# Fitting a minibinder around a phenylalanine loop of an archaeal RNA polymerase

The most distinctive residue at this site is a phenylalanine in a target loop, at the head of a nonpolar stretch that continues through leucine, valine and proline. The target is DNA-directed RNA polymerase from Methanococcus maripaludis, possibly just one domain of it, and the binder is a helical miniprotein of 92 residues. All structures and outcomes here are computed predictions, and none comes from an experiment.

Target sequence: MGDGKCGKHEYSNINQQKVDLMIKELNEHGISVSGNNPWTIDPKQYGIKLQATWDQGSSKLYIIVTDKSFLVPCSKIWEKIDPLMKHIEGLSENEMK

Starting binder: SQLLQQLLKLSLRELRRYVLRELREARKNPNIAEKYAALRILGKAAMIKGEGHVSEADEREFDAGFERTFNRDPNAAIAKFREFINEPVAAQ

Computed backbone of the complex, before any changes:
């Protein structure tokens, strides 16, 4: 897994429950998630494709941008993804329910 | 530039209409340098209007991405531009 078009963002303390929550939340916002580690994340806008890879052993999740329109800056893509992932990253077991 | 500033004063609806007209004219224009210059200004205006505030780094990223896309295939650059300008603004 390279760094994609916008670098690689890493999130720690990601267990199976948090992976499941990520997929659920993305789909609820109309963002298609397909595959099975790695997952393809497709917002269906502006030629954007992302890929999420989960290393269960280290509990780390990595996200890269695999494709985008030249009209969309990398910073604008991460503005939409990072807040959700930072929220999920910080959830305790009690907050997961 | 003066043209960029004028384009940024347009409403999003007005800019979209102008850009679509100019993309049709650019497709017909055999002069590669004129196509490049026109598309670059239109693309930058569309990016700034669509994203709101953009940084200097964002603008340099646009310039590099546009140059690579255009040099590989000018018609591909036009197609990506048409896709972008036709996307629903508030789909989220």
């Amino acid at each position: 897994m390279g760094d994609g078009k916008c670098g690689k963002h890493e999130y720690s303390n990601i267990n199976q429950q948090k992976v499941d929550l990520m997929i659920k939340e993305l789909n609820e916002h109309g963002i298609s998630v397909s595959g099975n580690n790695p997952w393809t994340i497709d917002p269906k806008q502006y030629g954007i494709k992302l890929q999420a890879t989960w290393d269960q052993g280290s509990s780390k999740l990595y996200i890269i941008v695999t494709d985008k329109s030249f009209l969309v800056p990398c910073s604008k893509i991460w503005e939409k993804i990072d807040p959700l992932m930072k929220h999920i990253e910080g959830l305790s077991e009690n907050e997961m329910k | 530039s003066q043209l960029l500033q004028q384009l940024l004063k347009l409403s999003l609806r007005e800019l979209r209409r102008y850009v679509l007209r100019e993309l049709r004219e650019a497709r017909k224009n055999p002069n590669i340098a004129e196509k490049y210059a026109a598309l670059r200004i239109l693309g930058k205006a569309a990016m700034i209007k669509g994203e709101g505030h953009v940084s200097e780094a964002d603008e340099r990223e646009f310039d590099a991405g546009f140059e690579r896309t255009f040099n590989r295939d000018p018609n591909a650059a036009i197609a990506k531009f048409r896709e972008f300008i036709n996307e629903p603004v508030a789909a989220q």

In the starting model, that phenylalanine, target F70, lies among binder F62, F66 and T69 of helix 4 and K80 of helix 5. Target L71 meets binder M47, F62, F81 and F84, while target Y46 rests against binder F84 and E87. A more polar group, binder E51, H53, D58 and E61, faces target K68 and the stretch from P73 to K76.

Each round makes substitutions in the parent, meaning the best design so far, and is judged against it.

## Round 1: F66M and K80Q

With F66M and K80Q, the design ranks lower than the parent. Both original side chains lie against target F70, one offering an aromatic ring and the other a long aliphatic stem. The variant has no reliably modelled binding position. A looser fit around F70 is plausible, but neither substitution can be singled out.

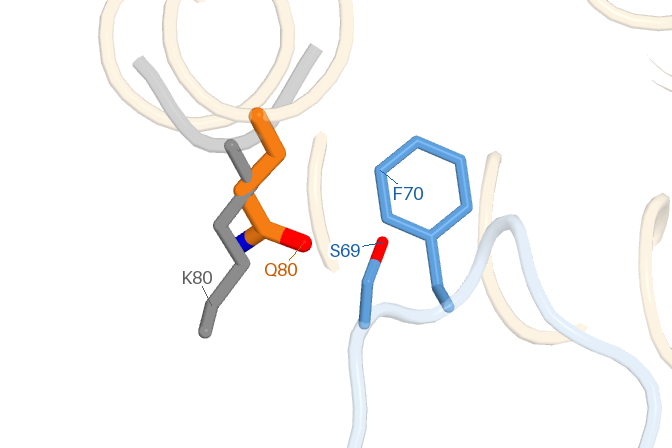
Binder K80Q beside target S69 and F70, with the old side chain in gray, the new one in orange and the target residues in blue. These views use one predicted model apiece and draw its polar contacts as dashes; the text goes by what most predictions agree on, which may be fewer bonds.

## Round 2: E61V and F62W

The pairing of E61V with F62W comes out far behind in the prediction. Binder E61 forms a salt bridge with target K68 and a hydrogen bond to the backbone of target C74, and a valine side chain can do neither. Binder F62 touches target F70 and L71, where tryptophan would need more room. No dependable complex emerges to show which matters more.

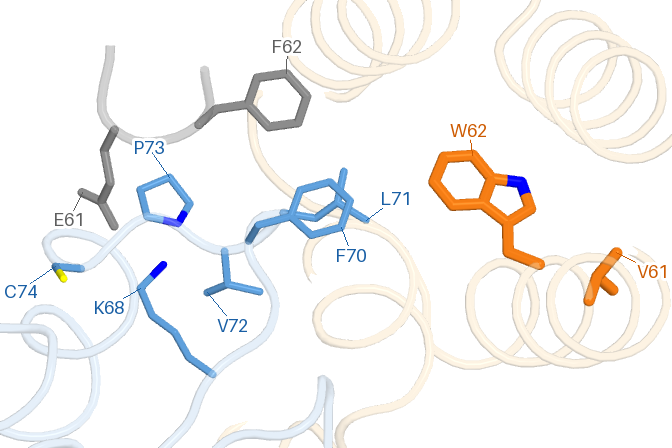
E61V and F62W overlaid on the parent's pose, with target K68 and F70 through C74.

## Round 3: F84V

On its own, F84V ranks lower. In the parent, this helix 5 ring spans target Y46, L71 and V72, linking two loops. Valine keeps the nonpolar character but has much less reach. That is the likely cost, although the variant's placement is too uncertain to confirm it.

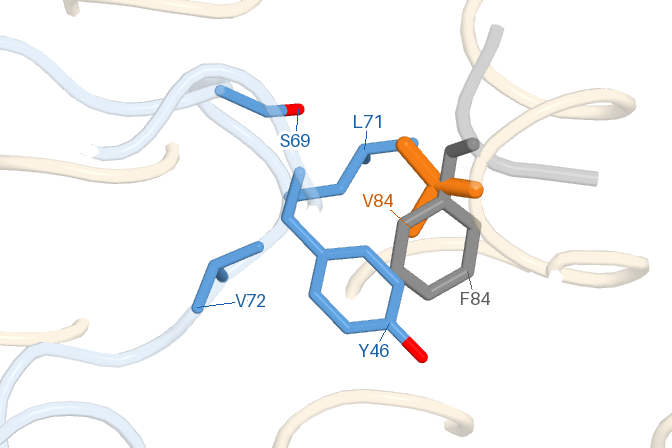
F84V with target Y46, S69, L71 and V72.

## Round 4: D58R and E61D

Combining D58R and E61D puts the design far behind in the prediction. Binder D58 lies against target P73 and hydrogen bonds to S75; arginine reverses its charge near a lysine-bearing surface. Aspartate at binder 61 stays acidic but may be too short to reach both target K68 and C74. Both explanations are inferences, since the variant cannot be placed with confidence.

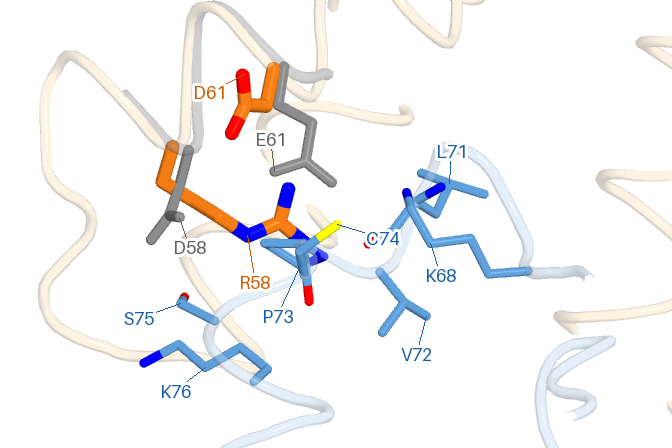
E61D and D58R superimposed on the parent's pose, near target K68 and L71 through K76.

## Round 5: F66Q and F84V

Together, F66Q and F84V rank far lower. They remove the binder rings facing target F70 and the Y46/L71 patch, and no trustworthy binding arrangement results. The drop is larger than for F84V alone, which suggests that a polar glutamine at 66 carries its own cost. The starting design is still the parent.

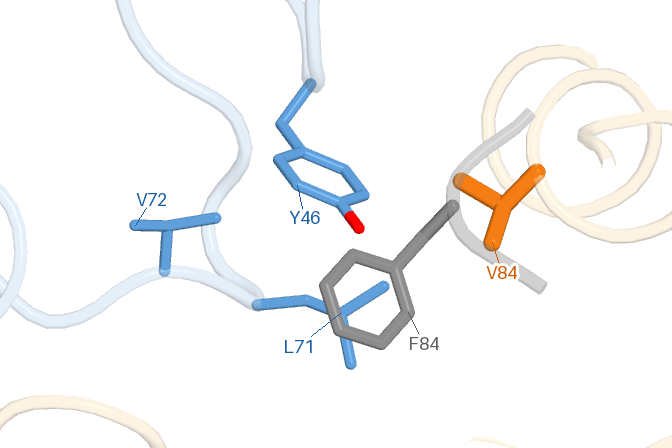
F84V placed on the parent's pose, beside target Y46, L71 and V72.

## Round 6: K80E

K80E comes out far ahead in the prediction and is carried forward. Where lysine only leaned on target F70, glutamate keeps that contact and also touches and hydrogen bonds to target S69. The new bond probably helps, and an acid may suit a loop that carries target K68.

The surrounding contacts shift too. Binder A77 reaches target F70, and binder E83 gains contact with target Q45 and a hydrogen bond to the Y46 backbone. Binder F62 leaves target L71, while binder F84 now only grazes Y46 and L71.

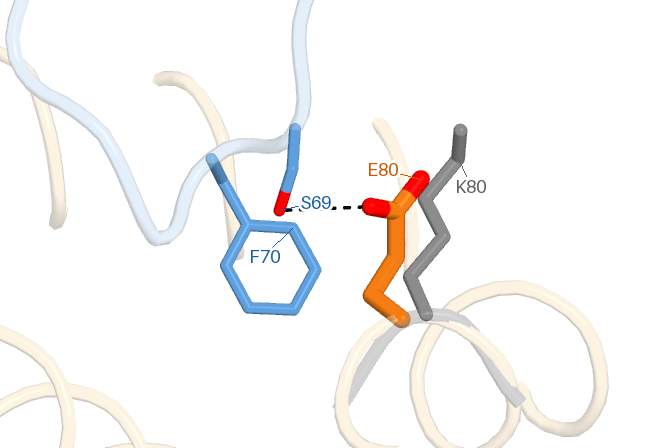
K80E next to target S69 and F70.

## Round 7: M47L and F84L

Against the new parent, M47L with F84L ranks far lower. Binder M47, on helix 3, lies across target L71 and P73, and branched leucine may not follow the same path as flexible methionine. Leucine at 84 also gives up the ring near target Y46. The swaps look conservative, yet together they leave no convincing model of the complex.

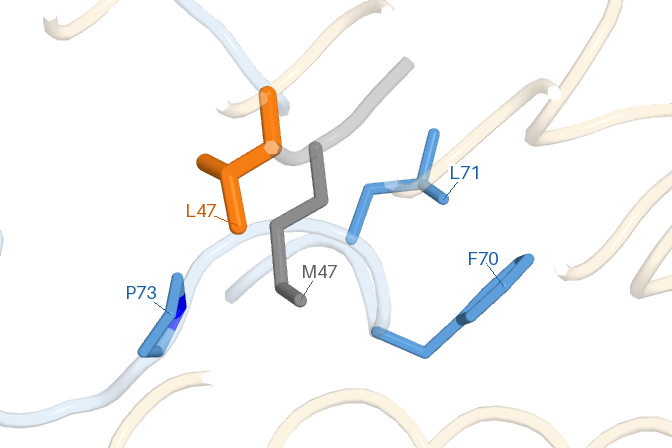
M47L with target F70, L71 and P73.

## Round 8: E83G

The single substitution E83G falls far behind in the prediction. Binder E83 touches target Q45 and Y46 and hydrogen bonds to the Y46 backbone. Glycine removes that side chain and also tends to destabilize helices. With no reliable placement for the variant, lost contacts cannot be distinguished from a loosened helix 5.

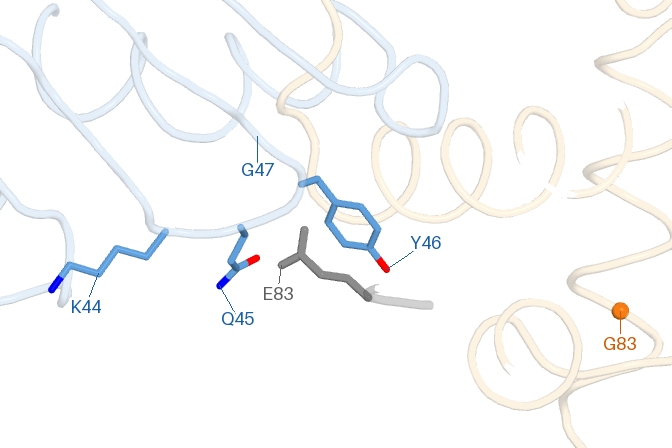
E83G overlaid on the parent's pose, facing target K44, Q45, Y46 and G47.

## Round 9: T69A

T69A ranks far lower than the parent. The binder's threonine forms part of the wall around target F70, and alanine trims away both its methyl and its hydroxyl. The modelled complex becomes uncertain, but a reasonable inference is that position 69 needs enough bulk to meet the ring.

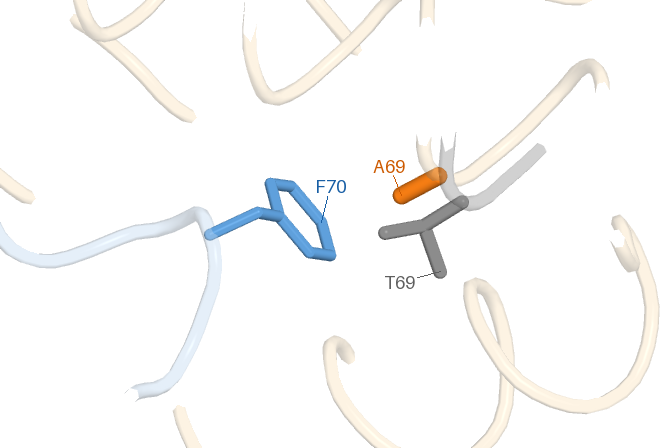
T69A beside target F70.

## Round 10: A46I and E87Q

A46I plus E87Q comes out behind in the prediction. Binder I46 settles against target L71, which alanine only brushed. Binder Q87 touches target Y46 and bonds to its backbone, where glutamate already had a hydrogen bond to that residue.

Binder E80, F81 and F84 gain contacts as well. However, binder M47 loses target L71, and binder E83 loses target Q45 and the Y46 backbone bond. This exchange does not clearly explain the result.

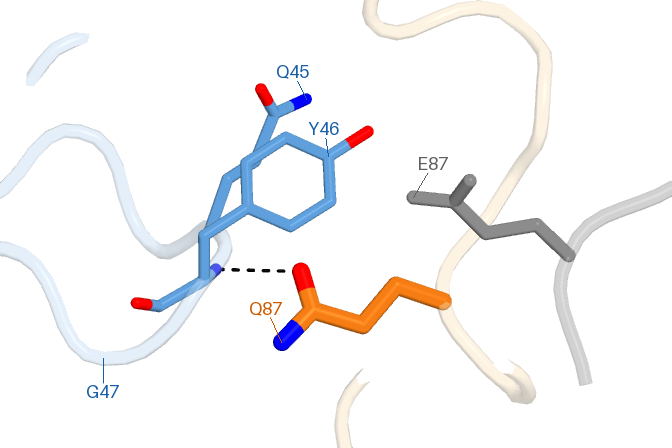
E87Q with target Q45, Y46 and G47.

## Round 11: R82E and F84V

The design with R82E and F84V ranks far lower. Binder position 82 has no lasting target contact before or after, while V84 meets target Y46 and L71 more closely than phenylalanine did. Despite other gains, binder M47, A77 and E83 let go of target L71, F70 and Q45, respectively. The direction agrees with F84V alone, though the charge reversal at 82 may also contribute.

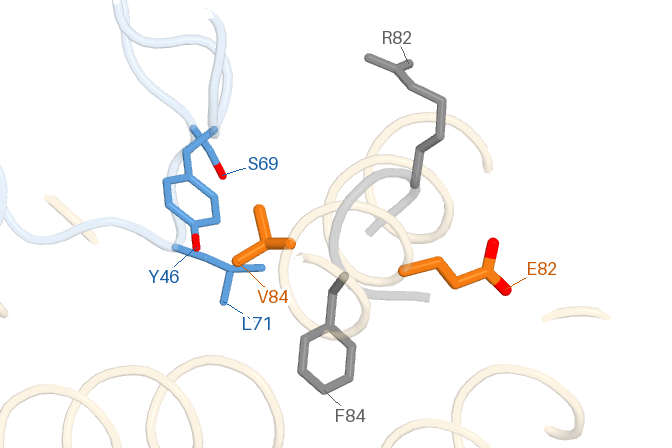
F84V and R82E, shown with target Y46, S69 and L71.

## Round 12: D58Y and E83L

Introducing D58Y and E83L leaves the design far behind in the prediction. Both remove hydrogen-bonding acids from the binder: D58 bonds to target S75, and E83 to the backbone of target Y46. Tyrosine may be too bulky for the first role, and a leucine side chain cannot fill the second. Where the variant would sit is unresolved.

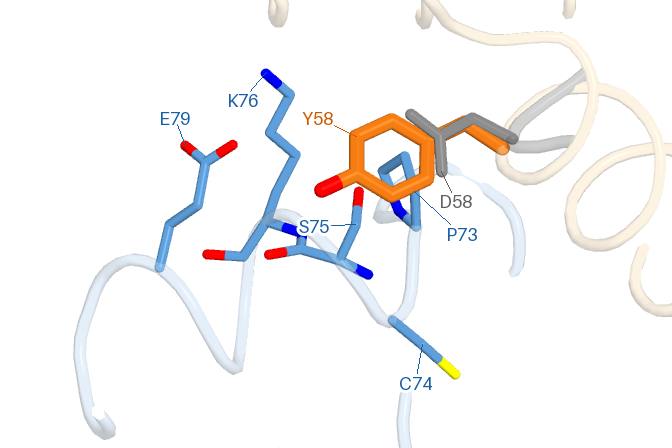
D58Y superimposed on the parent's pose, near target P73 through K76 and E79.

## Round 13: A77V and F81I

A77V with F81I ranks far lower. In the parent, both helix 5 positions touch target F70 from one helical turn apart. Two beta-branched side chains so close together might crowd the ring or strain the helix. No reliable complex is available to test that, or to assign the loss to either substitution.

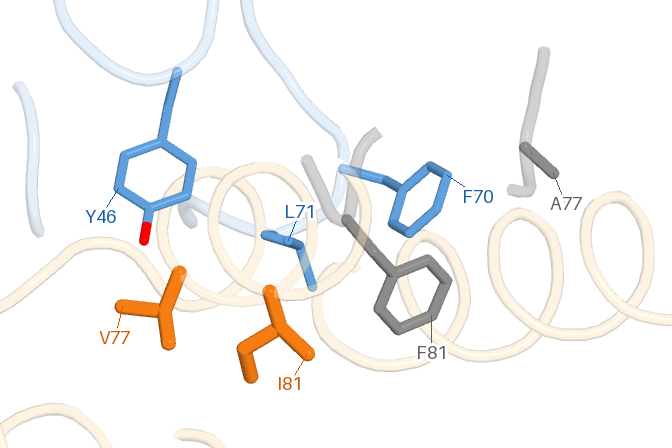
F81I and A77V placed on the parent's pose, with target Y46, F70 and L71.

## Round 14: E51A and E83A

The double substitution E51A and E83A comes out far behind in the prediction. Binder E51 lies along target P73 and K76, while binder E83 engages target Q45 and Y46. Shortening both leaves the binding position undetermined. The result resembles E83G, so position 83 is a suspect, but this pair does not isolate it.

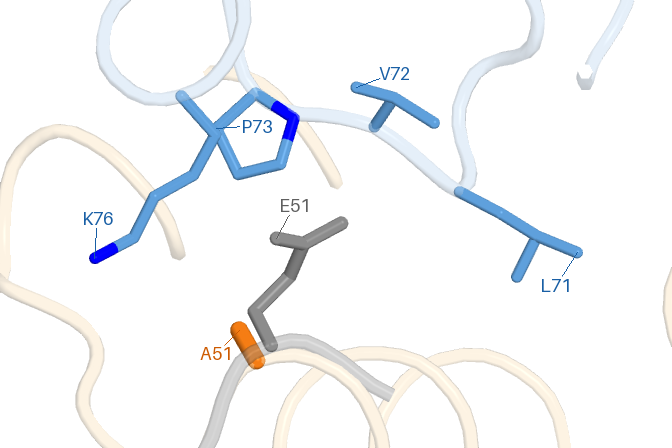
E51A overlaid on the parent's pose, beside target L71, V72, P73 and K76.

## Round 15: E51A and P88M

E51A paired with P88M ranks higher, and both join K80E in the parent. Binder A51 still touches target K76 but no longer P73. Binder M88 just brushes target Y46, whereas proline had no consistent contact.

Binder E80 adds a hydrogen bond to the target F70 backbone, and binder F81 and F84 regain target L71 and Y46, respectively. Binder A77 leaves target F70, and binder E83 loses Q45 and the Y46 backbone bond. Replacing proline may let helix 5 sit more favorably, though neither substitution is tested alone.

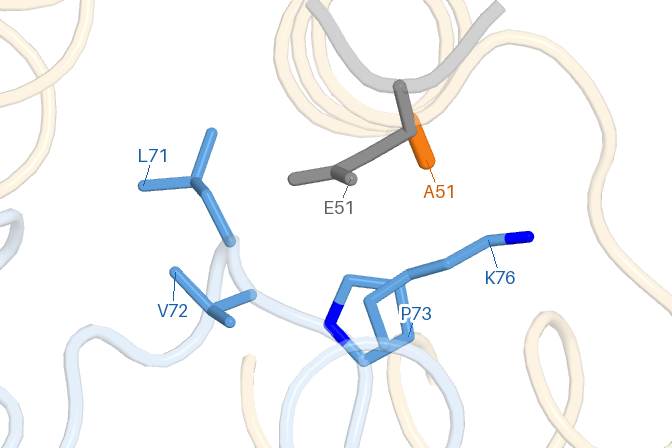
E51A with target L71, V72, P73 and K76.

## Round 16: T69I and F81I

T69I and F81I come out ahead in the prediction, and both are kept. Binder I69 stays against target F70, retaining threonine's branching with more nonpolar surface. Binder I81 touches both target F70 and L71, where the parent's F81 met only L71, and binder M88 closes onto target Y46.

The pair seems to fit the loop more snugly. F81I ranks far lower alongside A77V in an earlier parent, so a poor result for a pair need not rule out each member.

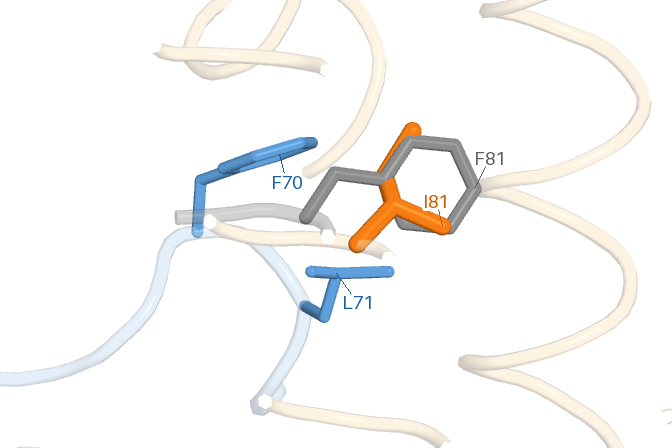
F81I beside target F70 and L71.

## Round 17: F66D

F66D ranks lower than the updated parent. The binder's ring rested against target F70, whereas aspartate finds no stable partner on the target. The binder's own F70 now touches target F70, and binder E61 loses contact with target P73. A short, charged side chain appears to be a poor replacement in this nonpolar lining.

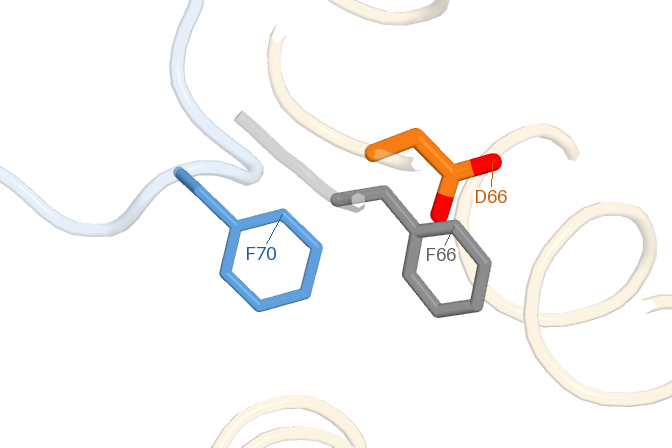
F66D next to target F70.

## Round 18: A51R

A51R comes out behind in the prediction, so alanine stays. Either side chain touches target K76, but arginine brings a positive charge next to that lysine. Binder M47 also loses target L71, and binder E80 fits less closely against target S69. Repulsion or extra bulk may be nudging the interface.

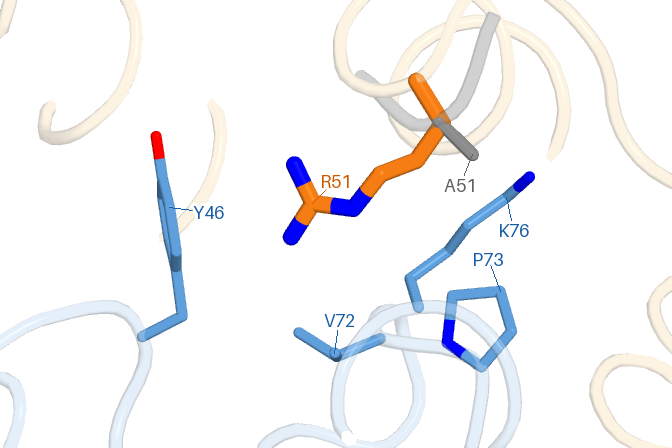
A51R with target Y46, V72, P73 and K76.

## The resulting design and what the target wants

The best design overall is the one from round 16. It carries E51A, T69I, K80E, F81I and P88M, ranks far higher than the start, and has a confidently predicted interface.

Final binder: SQLLQQLLKLSLRELRRYVLRELREARKNPNIAEKYAALRILGKAAMIKGAGHVSEADEREFDAGFERIFNRDPNAAIAEIREFINEMVAAQ

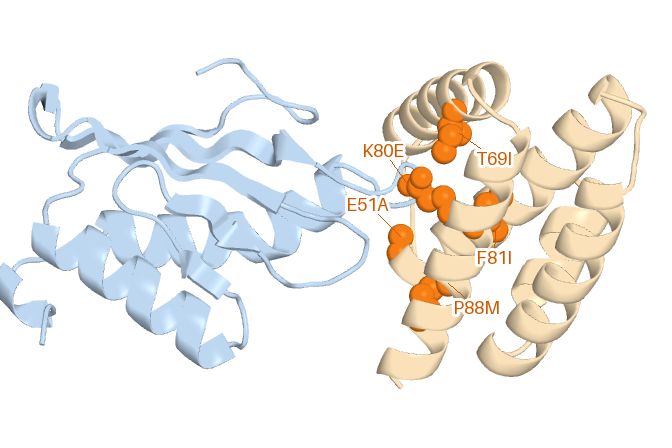
The whole final complex, with the target in pale blue, the binder in pale orange and the side chains that differ from the start as orange spheres.

The predictions favor a nonpolar cradle for target F70 and L71. Binder F62, F66, I69 and I81 surround F70, while M47, I81 and F84 cover L71. Binder F84 also extends to target Y46, alongside M88 and E87, which bonds to the Y46 backbone.

Around that core, they favor acids with specific partners: binder D58 for target S75, E61 for target K68 and the C74 backbone, and E80 for target S69 and the F70 backbone. K80E is the only gain isolated to one substitution. Near target K76, binder H53 supplies a backbone hydrogen bond, and alanine at 51 ranks above arginine. Binder E83 is worth retaining despite its absence from the final contacts, since every variant replacing it ranks far lower, though all share an earlier parent.

The predictions argue most directly against shrinking binder 69 or 84, putting aspartate at 66 or glycine at 83, and placing positive charge at 51 or 80. Substitutions at 47, 58, 61, 62 and 77 also rank far lower, but only pairs are tested there, so their individual costs remain uncertain.